Q: The target is an exonuclease from Rhodobacterales, possibly one domain of it, and the binder is an antibody Fv, with each chain numbered sequentially.
Target sequence: MPDGDFQFIALDVETACGDSASICQIGIACVGHDDTIHMWSVYVDPQMAFAPFNTQLHGIGADTVRGAPTFAQIWPAMVPLLSRHPMVQHSRFDEKAINAACRAHQLPRPRLT
Starting VH and VL: VH: EVQLVQSGAEVKKPGASVKVSCKASGYDFTSYRMYWVRQAPGQGLEWIGEINPGRGRTNFNEKFKSRATLTVDTSTSTAYLELSSLRSEDTAVYYCARLGLFDYWGQGTLVTVSS VL: DIQMTQSPSSLSASVGDRVTITCKASQNVYRSLAWFQQKPGKAPKGLIRSADSLLSGVPSRFSGSGSGTDFTLTISSLQPEDFATYYCQQVFMVPFTFGQGTKVEIK
Every structure and every outcome discussed here is a computer prediction, not a laboratory measurement. The first edit is in CDR-L1 of VL: Ser32→Ala. How does it compare with the starting design?

A: The edit is predicted to be harmful, so the starting design stands. VL Ser32 has a backbone-to-backbone hydrogen bond with the target's Gly67, and its side chain also bonds to that residue's backbone. With Ala32, the model finds no placement it trusts. Alanine has no hydroxyl, so the lost side-chain bond is a likely reason.

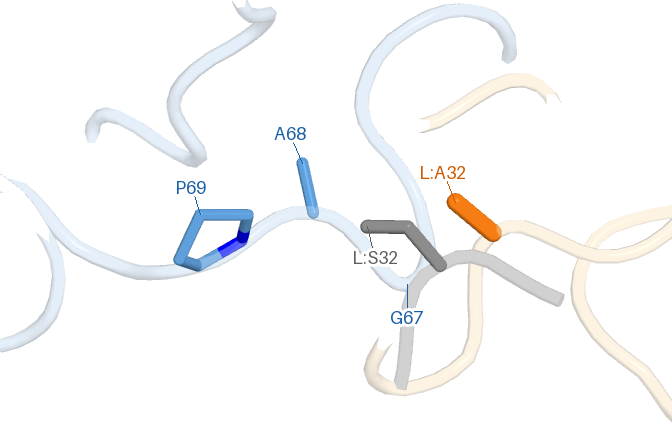
VL Ser32→Ala near target residues Gly67, Ala68 and Pro69, with the old side chain gray, the new one orange and the target blue. These views use one predicted model apiece and draw its polar contacts as dashes; some don't hold up in repeat predictions, and the text doesn't count them.

Q: Now CDR-H1 of VH, with Arg33→Tyr. Can an aromatic residue take over there?

A: Not according to the model: this variant is less likely to bind, and the starting design remains the best so far. VH Arg33 hydrogen-bonds to the target's Gln25 and to the backbone of His58, and packs against Gly59 and Ile60. No reliable pose emerges for Tyr33. Tyrosine is aromatic but lacks arginine's positive charge and its several hydrogen-bonding groups, which may be what this spot needs.

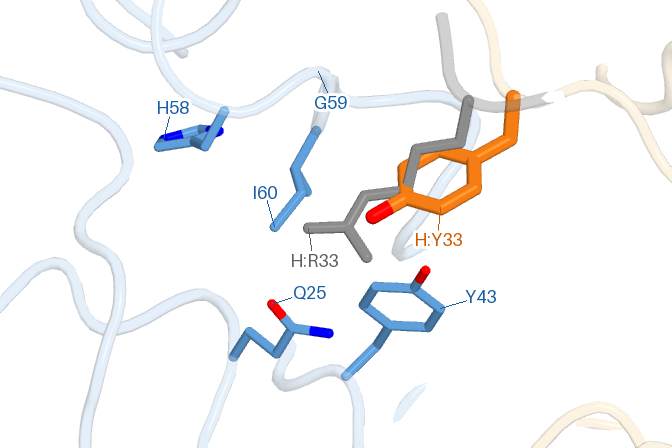
VH Arg33→Tyr, drawn with target residues Gln25, Tyr43, His58, Gly59 and Ile60.

Q: In CDR-L3 of VL, what about Val94→His?

A: The edit is predicted to be harmless, about level with the best design so far, and is not carried forward. VL Val94 pairs backbone to backbone with the target's Ser41 and packs on it. His94 keeps both contacts and adds a hydrogen bond to Ser41. Elsewhere, VL Tyr30 loses its contacts with the target's Gln73. The gain and the losses may roughly cancel.

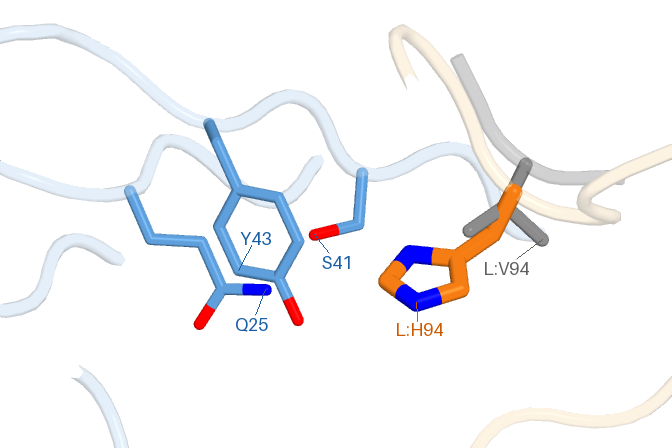
VL Val94→His beside target residues Gln25, Ser41 and Tyr43.

Q: Back at VH position 33, the edit is Arg33→Thr, a smaller polar residue. Does it do any better?

A: It is predicted to be harmful too, and the best design so far keeps its arginine. The same contacts with Gln25, His58, Gly59 and Ile60 are at stake, and again the model settles on no dependable pose. Threonine can hydrogen-bond, but it is short and uncharged. Together with the tyrosine result, this suggests that arginine's reach and charge are hard to replace.

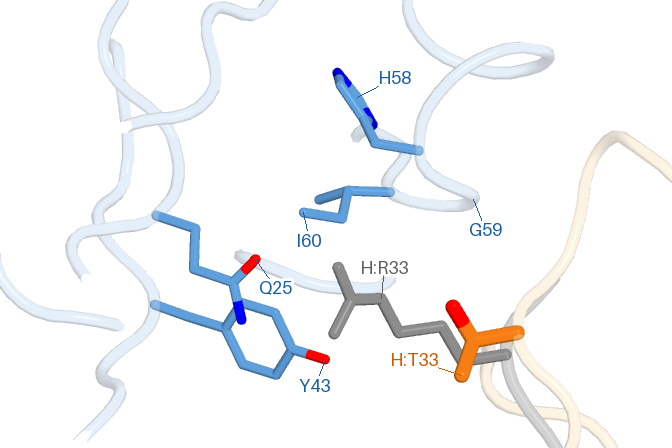
VH Arg33→Thr, with target residues Gln25, Tyr43, His58, Gly59 and Ile60 drawn.

Q: Next door in CDR-H1, VH Tyr32→His. What does the model say?

A: This variant is more likely to bind, by the model, and becomes the best design so far. The contacts don't explain why. VH Tyr32 only grazes the target's Gly59, and His32 has no consistent contact with the target at all. VL Ser50 even loses a hydrogen bond to the backbone of Gly67.

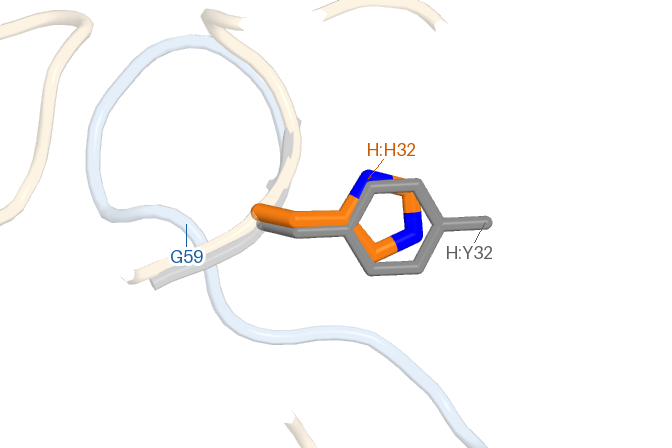
VH Tyr32→His near target residue Gly59.

Q: With His32 in place, the next edit is in CDR-H2 of VH: Asn52→Ala. Asparagine's side chain bonds to the target here, so what happens without it?

A: The edit is predicted to be very helpful, a large improvement, and it is carried forward. VH Asn52 hydrogen-bonds to the backbone of the target's Leu57 and His58 and packs on His58. Ala52 gives up those bonds but still packs on His58, while neighbouring VH Arg55 gains a backbone-to-backbone bond with Leu57. A small, nonpolar side chain may simply suit this spot better than a polar one.

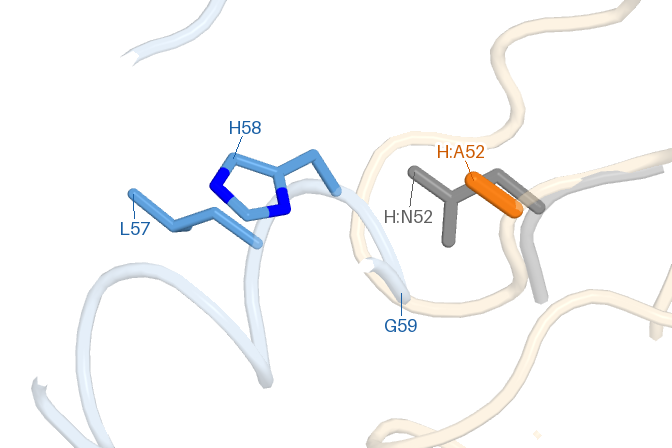
VH Asn52→Ala, shown with target residues Leu57, His58 and Gly59.

Q: On the VL side, CDR-L1 offers Tyr30→Trp. Does a larger aromatic help?

A: It makes no real difference in the prediction, so the best design so far stays as it is. VL Tyr30 packs on the target's Pro69 and Ile74. Trp30 covers both and reaches Gln73 as well, yet the extra contact brings no predicted gain. One aromatic seems able to stand in for another here.

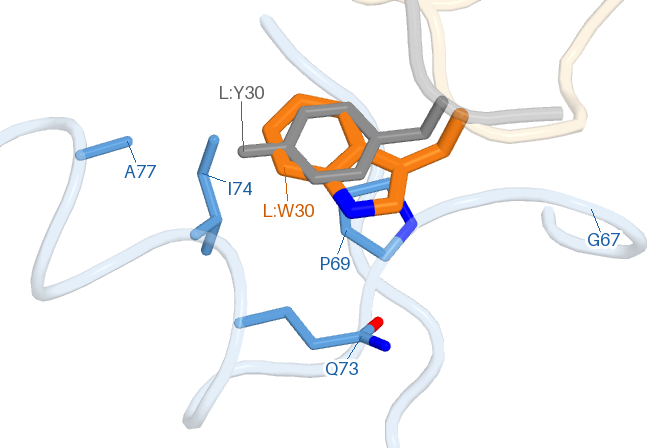
VL Tyr30→Trp among target residues Gly67, Pro69, Gln73, Ile74 and Ala77.

Q: VH Arg55→Lys, in CDR-H2, keeps the positive charge. Is that enough?

A: Apparently so: the edit is predicted to be harmless, though no improvement, and arginine stays. In the best design so far, VH Arg55 pairs backbone to backbone with the target's Leu57 and packs on it. Lys55 does the same and forms a salt bridge with Glu14, a contact that Arg55 also makes in the starting design. The shared positive charge is a plausible reason for the tie.

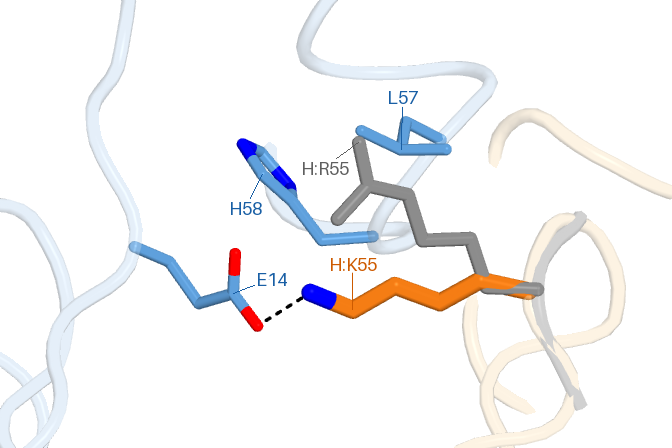
VH Arg55→Lys facing target residues Glu14, Leu57 and His58.

Q: What if VL Tyr30 loses only its hydroxyl, as Tyr30→Phe?

A: The variant is about as likely to bind as the best design so far, by the model, and is not adopted. Phe30 packs on the target's Pro69, Gln73 and Ile74, and VL Phe92 picks up Met1. Against that, VL Arg31 and Ser32 lose their backbone pairing with Gly67, and Arg31 no longer packs there. Since Trp30 also ties, the aromatic ring probably matters more than the hydroxyl.

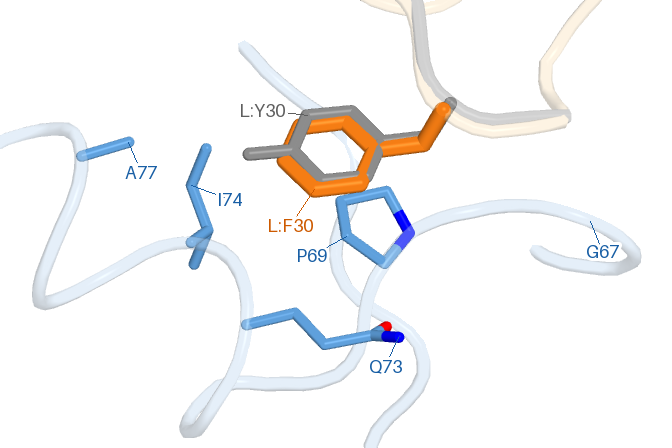
VL Tyr30→Phe, with target residues Gly67, Pro69, Gln73, Ile74 and Ala77 drawn.

Q: One residue along in CDR-L1, VL Arg31→Trp puts a big aromatic beside that site. Is it tolerated?

A: No, it is predicted to be very harmful, and the best design so far is unchanged. VL Arg31 pairs backbone to backbone with the target's Gly67 and packs on it, whereas Trp31 yields no pose the model is sure of. Tryptophan's bulk and lack of charge may both count against it, and this single edit cannot separate them.

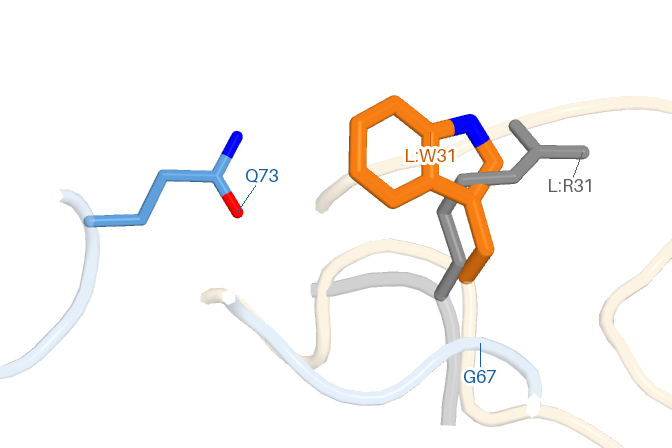
VL Arg31→Trp near target residues Gly67 and Gln73.

Q: In CDR-H2, VH Gly54→Arg adds a long charged side chain where there was none. Does it pay?

A: It is predicted to be neutral, so glycine remains. VH Gly54 lies only lightly against the target's Gln56 and Leu57. Arg54 packs on both, but neighbouring VH Arg55 loses its backbone pairing with Leu57. The new packing may do no more than offset that loss.

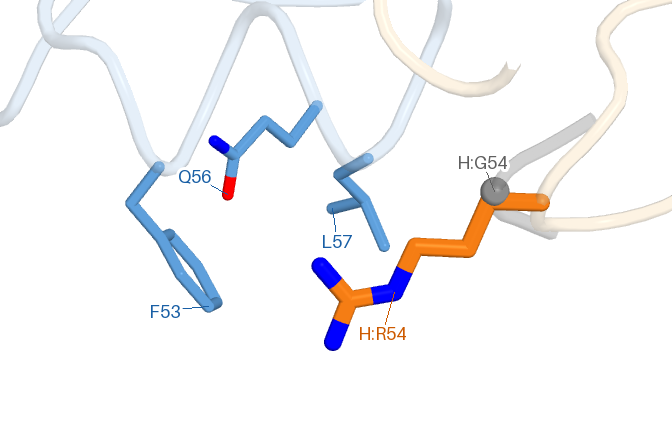
VH Gly54→Arg with target residues Phe53, Gln56 and Leu57.

Q: CDR-L2 of VL has Ser50→Lys. How does a positive charge fare there?

A: This variant is less likely to bind, by the model, and is set aside. VL Ser50 hydrogen-bonds to the backbone of the target's Arg66 and packs on that residue. Lys50 packs on Arg66 and Gly67 but loses the hydrogen bond. VL Tyr30 gains a bond to the backbone of Gln73, while VL Arg31 loses Gly67 and VH Leu101 stops packing on Asp63. Placing lysine beside a target arginine brings two positive charges together, a likely part of the problem.

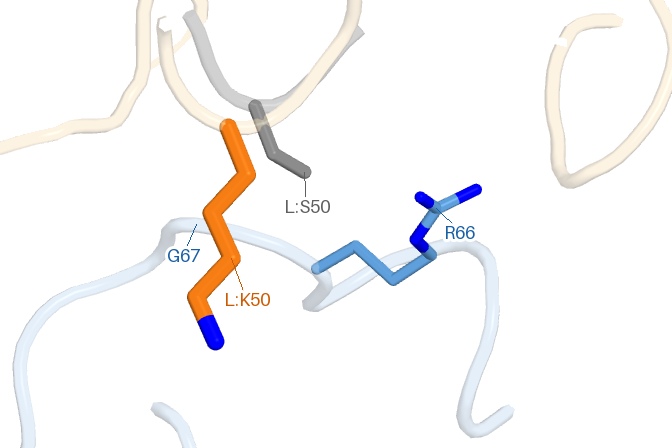
VL Ser50→Lys against target residues Arg66 and Gly67.

Q: VL Phe92→Gly, in CDR-L3, removes a whole aromatic side chain from the interface. What is the outcome?

A: The edit is predicted to be helpful, and it joins His32 and Ala52 in the best design so far. VL Phe92 packs on the target's Val42, Pro69 and Ile74. Gly92 gives all that up and instead pairs backbone to backbone with Tyr43, while VL Val94 stops packing on Ser41. Losing the bulky ring may let the loop's backbone come close enough to pair.

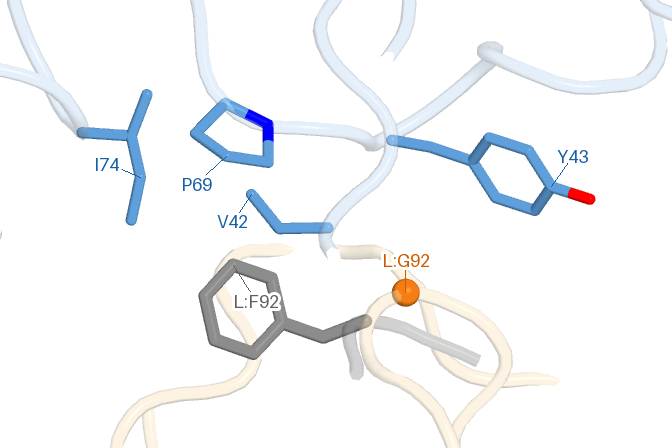
VL Phe92→Gly, with target residues Val42, Tyr43, Pro69 and Ile74 drawn.

Q: Next to it, VL Met93→Leu swaps one hydrophobic residue for another. Is that neutral?

A: No, it is predicted to be harmful, and methionine stays. The contacts don't show why: both Met93 and Leu93 pack on the target's Trp40 and Val42, and VL Val94 even regains its packing on Ser41. Leucine is shorter and branched, so it may fill the space less well, but that is only a guess.

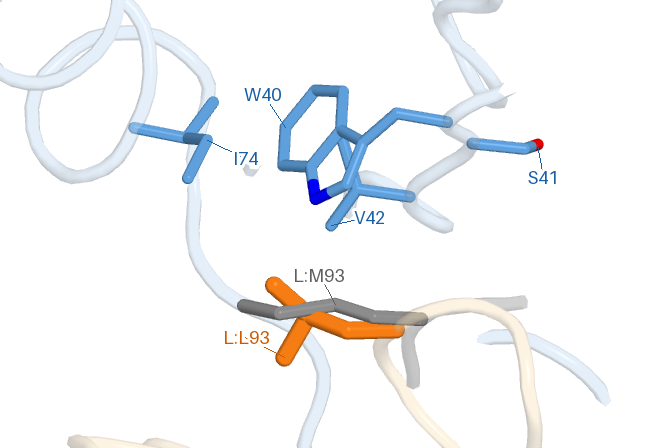
VL Met93→Leu beside target residues Trp40, Ser41, Val42 and Ile74.

Q: VL position 30 returns with Tyr30→Glu, which is charged and not aromatic. Does the site accept it?

A: By the model it is much less likely to bind, and the best design so far is kept. VL Tyr30 packs on the target's Pro69, Gln73 and Ile74, but Glu30 has no pose that can be relied on. Tryptophan and phenylalanine both hold level here, so the likely fault is a charged, non-aromatic side chain against a partly greasy surface.

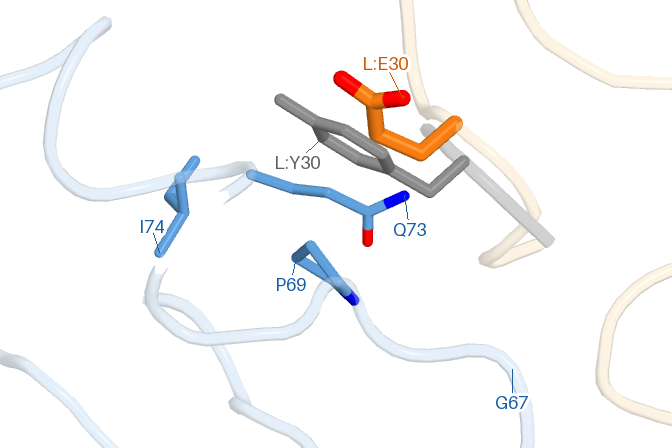
VL Tyr30→Glu, laid onto the earlier design's pose, with target residues Gly67, Pro69, Gln73 and Ile74.

Q: In CDR-L2, VL Ser53→Phe trades a small polar residue for an aromatic one. Better or worse?

A: Neither: the edit is predicted to be harmless, and serine is retained. VL Ser53 hydrogen-bonds to the target's Arg66, while Phe53 packs on the same residue. One kind of contact seems to make up for the other.

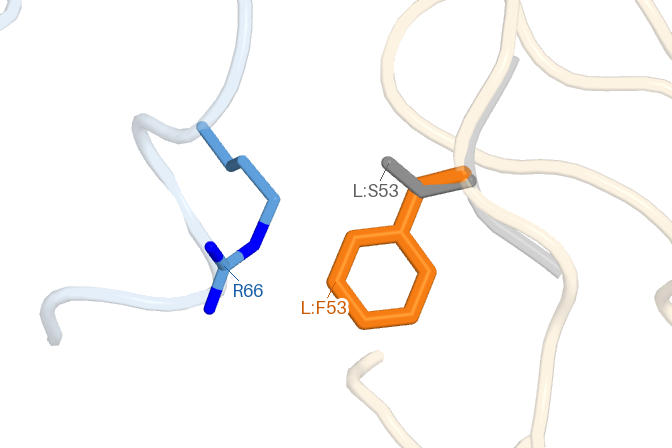
VL Ser53→Phe at target residue Arg66.

Q: VH Gly54→Ala is a far smaller change than the arginine tried before. Does it behave differently?

A: It also comes out about even and is not carried forward. Ala54 packs on the target's Leu57, where Gly54 has only light contact with Gln56 and Leu57. As with Arg54, the backbone pairing between VH Arg55 and Leu57 disappears. Position 54 looks tolerant of size, with nothing gained by filling it.

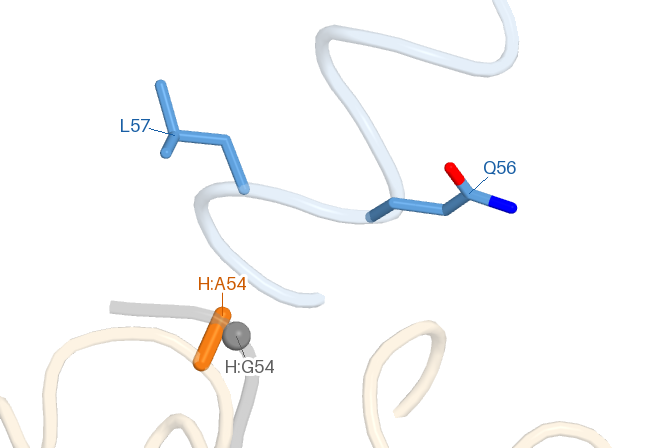
VH Gly54→Ala near target residues Gln56 and Leu57.

Q: In CDR-H1, VH Ser31→Val makes a polar position hydrophobic. What follows?

A: The variant is predicted to be harmful, so the best design so far keeps serine. VH Ser31 makes slight contact with the target's Thr55, Gln56 and Gly59. Val31 packs on Thr55 and Gln56, but VH Asp28 loses its hydrogen bond to Gln56. A greasy side chain next to polar residues may be a poor trade for that bond.

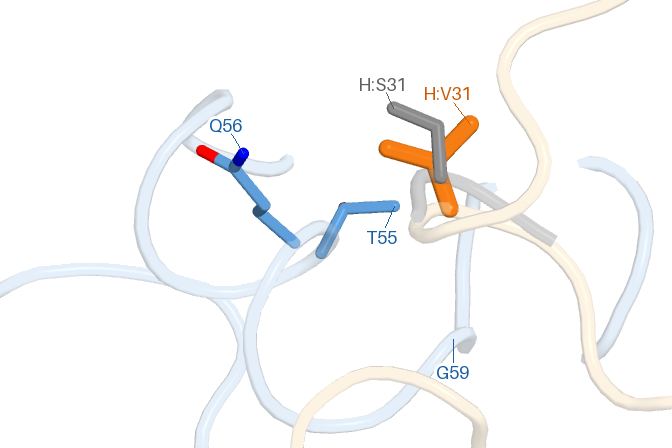
VH Ser31→Val with target residues Thr55, Gln56 and Gly59.

Q: Which design ends up best overall?

A: The one carrying VH Tyr32→His, VH Asn52→Ala and VL Phe92→Gly, which is predicted to be far better than the starting design.
Final VH and VL: VH: EVQLVQSGAEVKKPGASVKVSCKASGYDFTSHRMYWVRQAPGQGLEWIGEIAPGRGRTNFNEKFKSRATLTVDTSTSTAYLELSSLRSEDTAVYYCARLGLFDYWGQGTLVTVSS VL: DIQMTQSPSSLSASVGDRVTITCKASQNVYRSLAWFQQKPGKAPKGLIRSADSLLSGVPSRFSGSGSGTDFTLTISSLQPEDFATYYCQQVGMVPFTFGQGTKVEIK

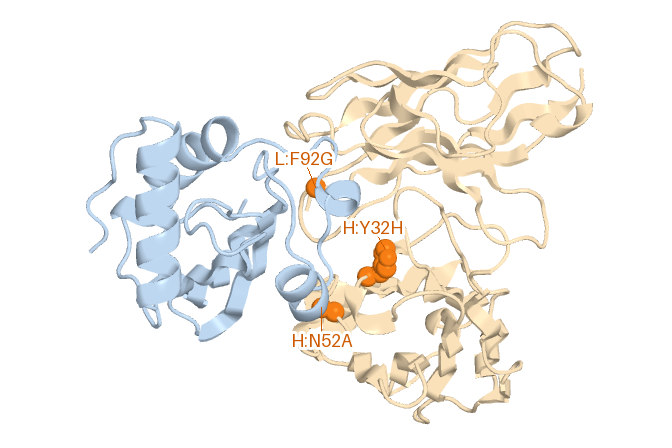
The whole final complex, with the target pale blue, the binder pale orange and the side chains that differ from the start as orange spheres.

Q: What, then, does this target want from a binder?

A: On the VH side, the predictions favor arginine at 33, facing Gln25, His58, Gly59 and Ile60; tyrosine and threonine both fail there. Position 52 favors small, nonpolar alanine over asparagine. Position 55 wants a positive charge near Glu14, from arginine or lysine. VH Arg57, which forms salt bridges with Asp12 and Glu14, and VH Glu50, which bonds to Tyr43, look worth keeping, though neither is tested. Serine is preferred to valine at 31, and histidine to tyrosine at 32 for reasons the contacts leave open.

On the VL side, position 30 needs an aromatic against Pro69 and Ile74, and glutamate should be avoided. Keep Ser32 for Gly67, and avoid tryptophan at 31. Position 50 favors small, polar serine over lysine beside Arg66. Glycine is preferred to phenylalanine at 92, and methionine to leucine at 93.

VH 54, VL 53 and VL 94 tolerate the changes tried but offer no predicted gain. The broader lesson is that more contact is not always better: two of the three edits kept remove side-chain contacts, and several that add packing gain nothing.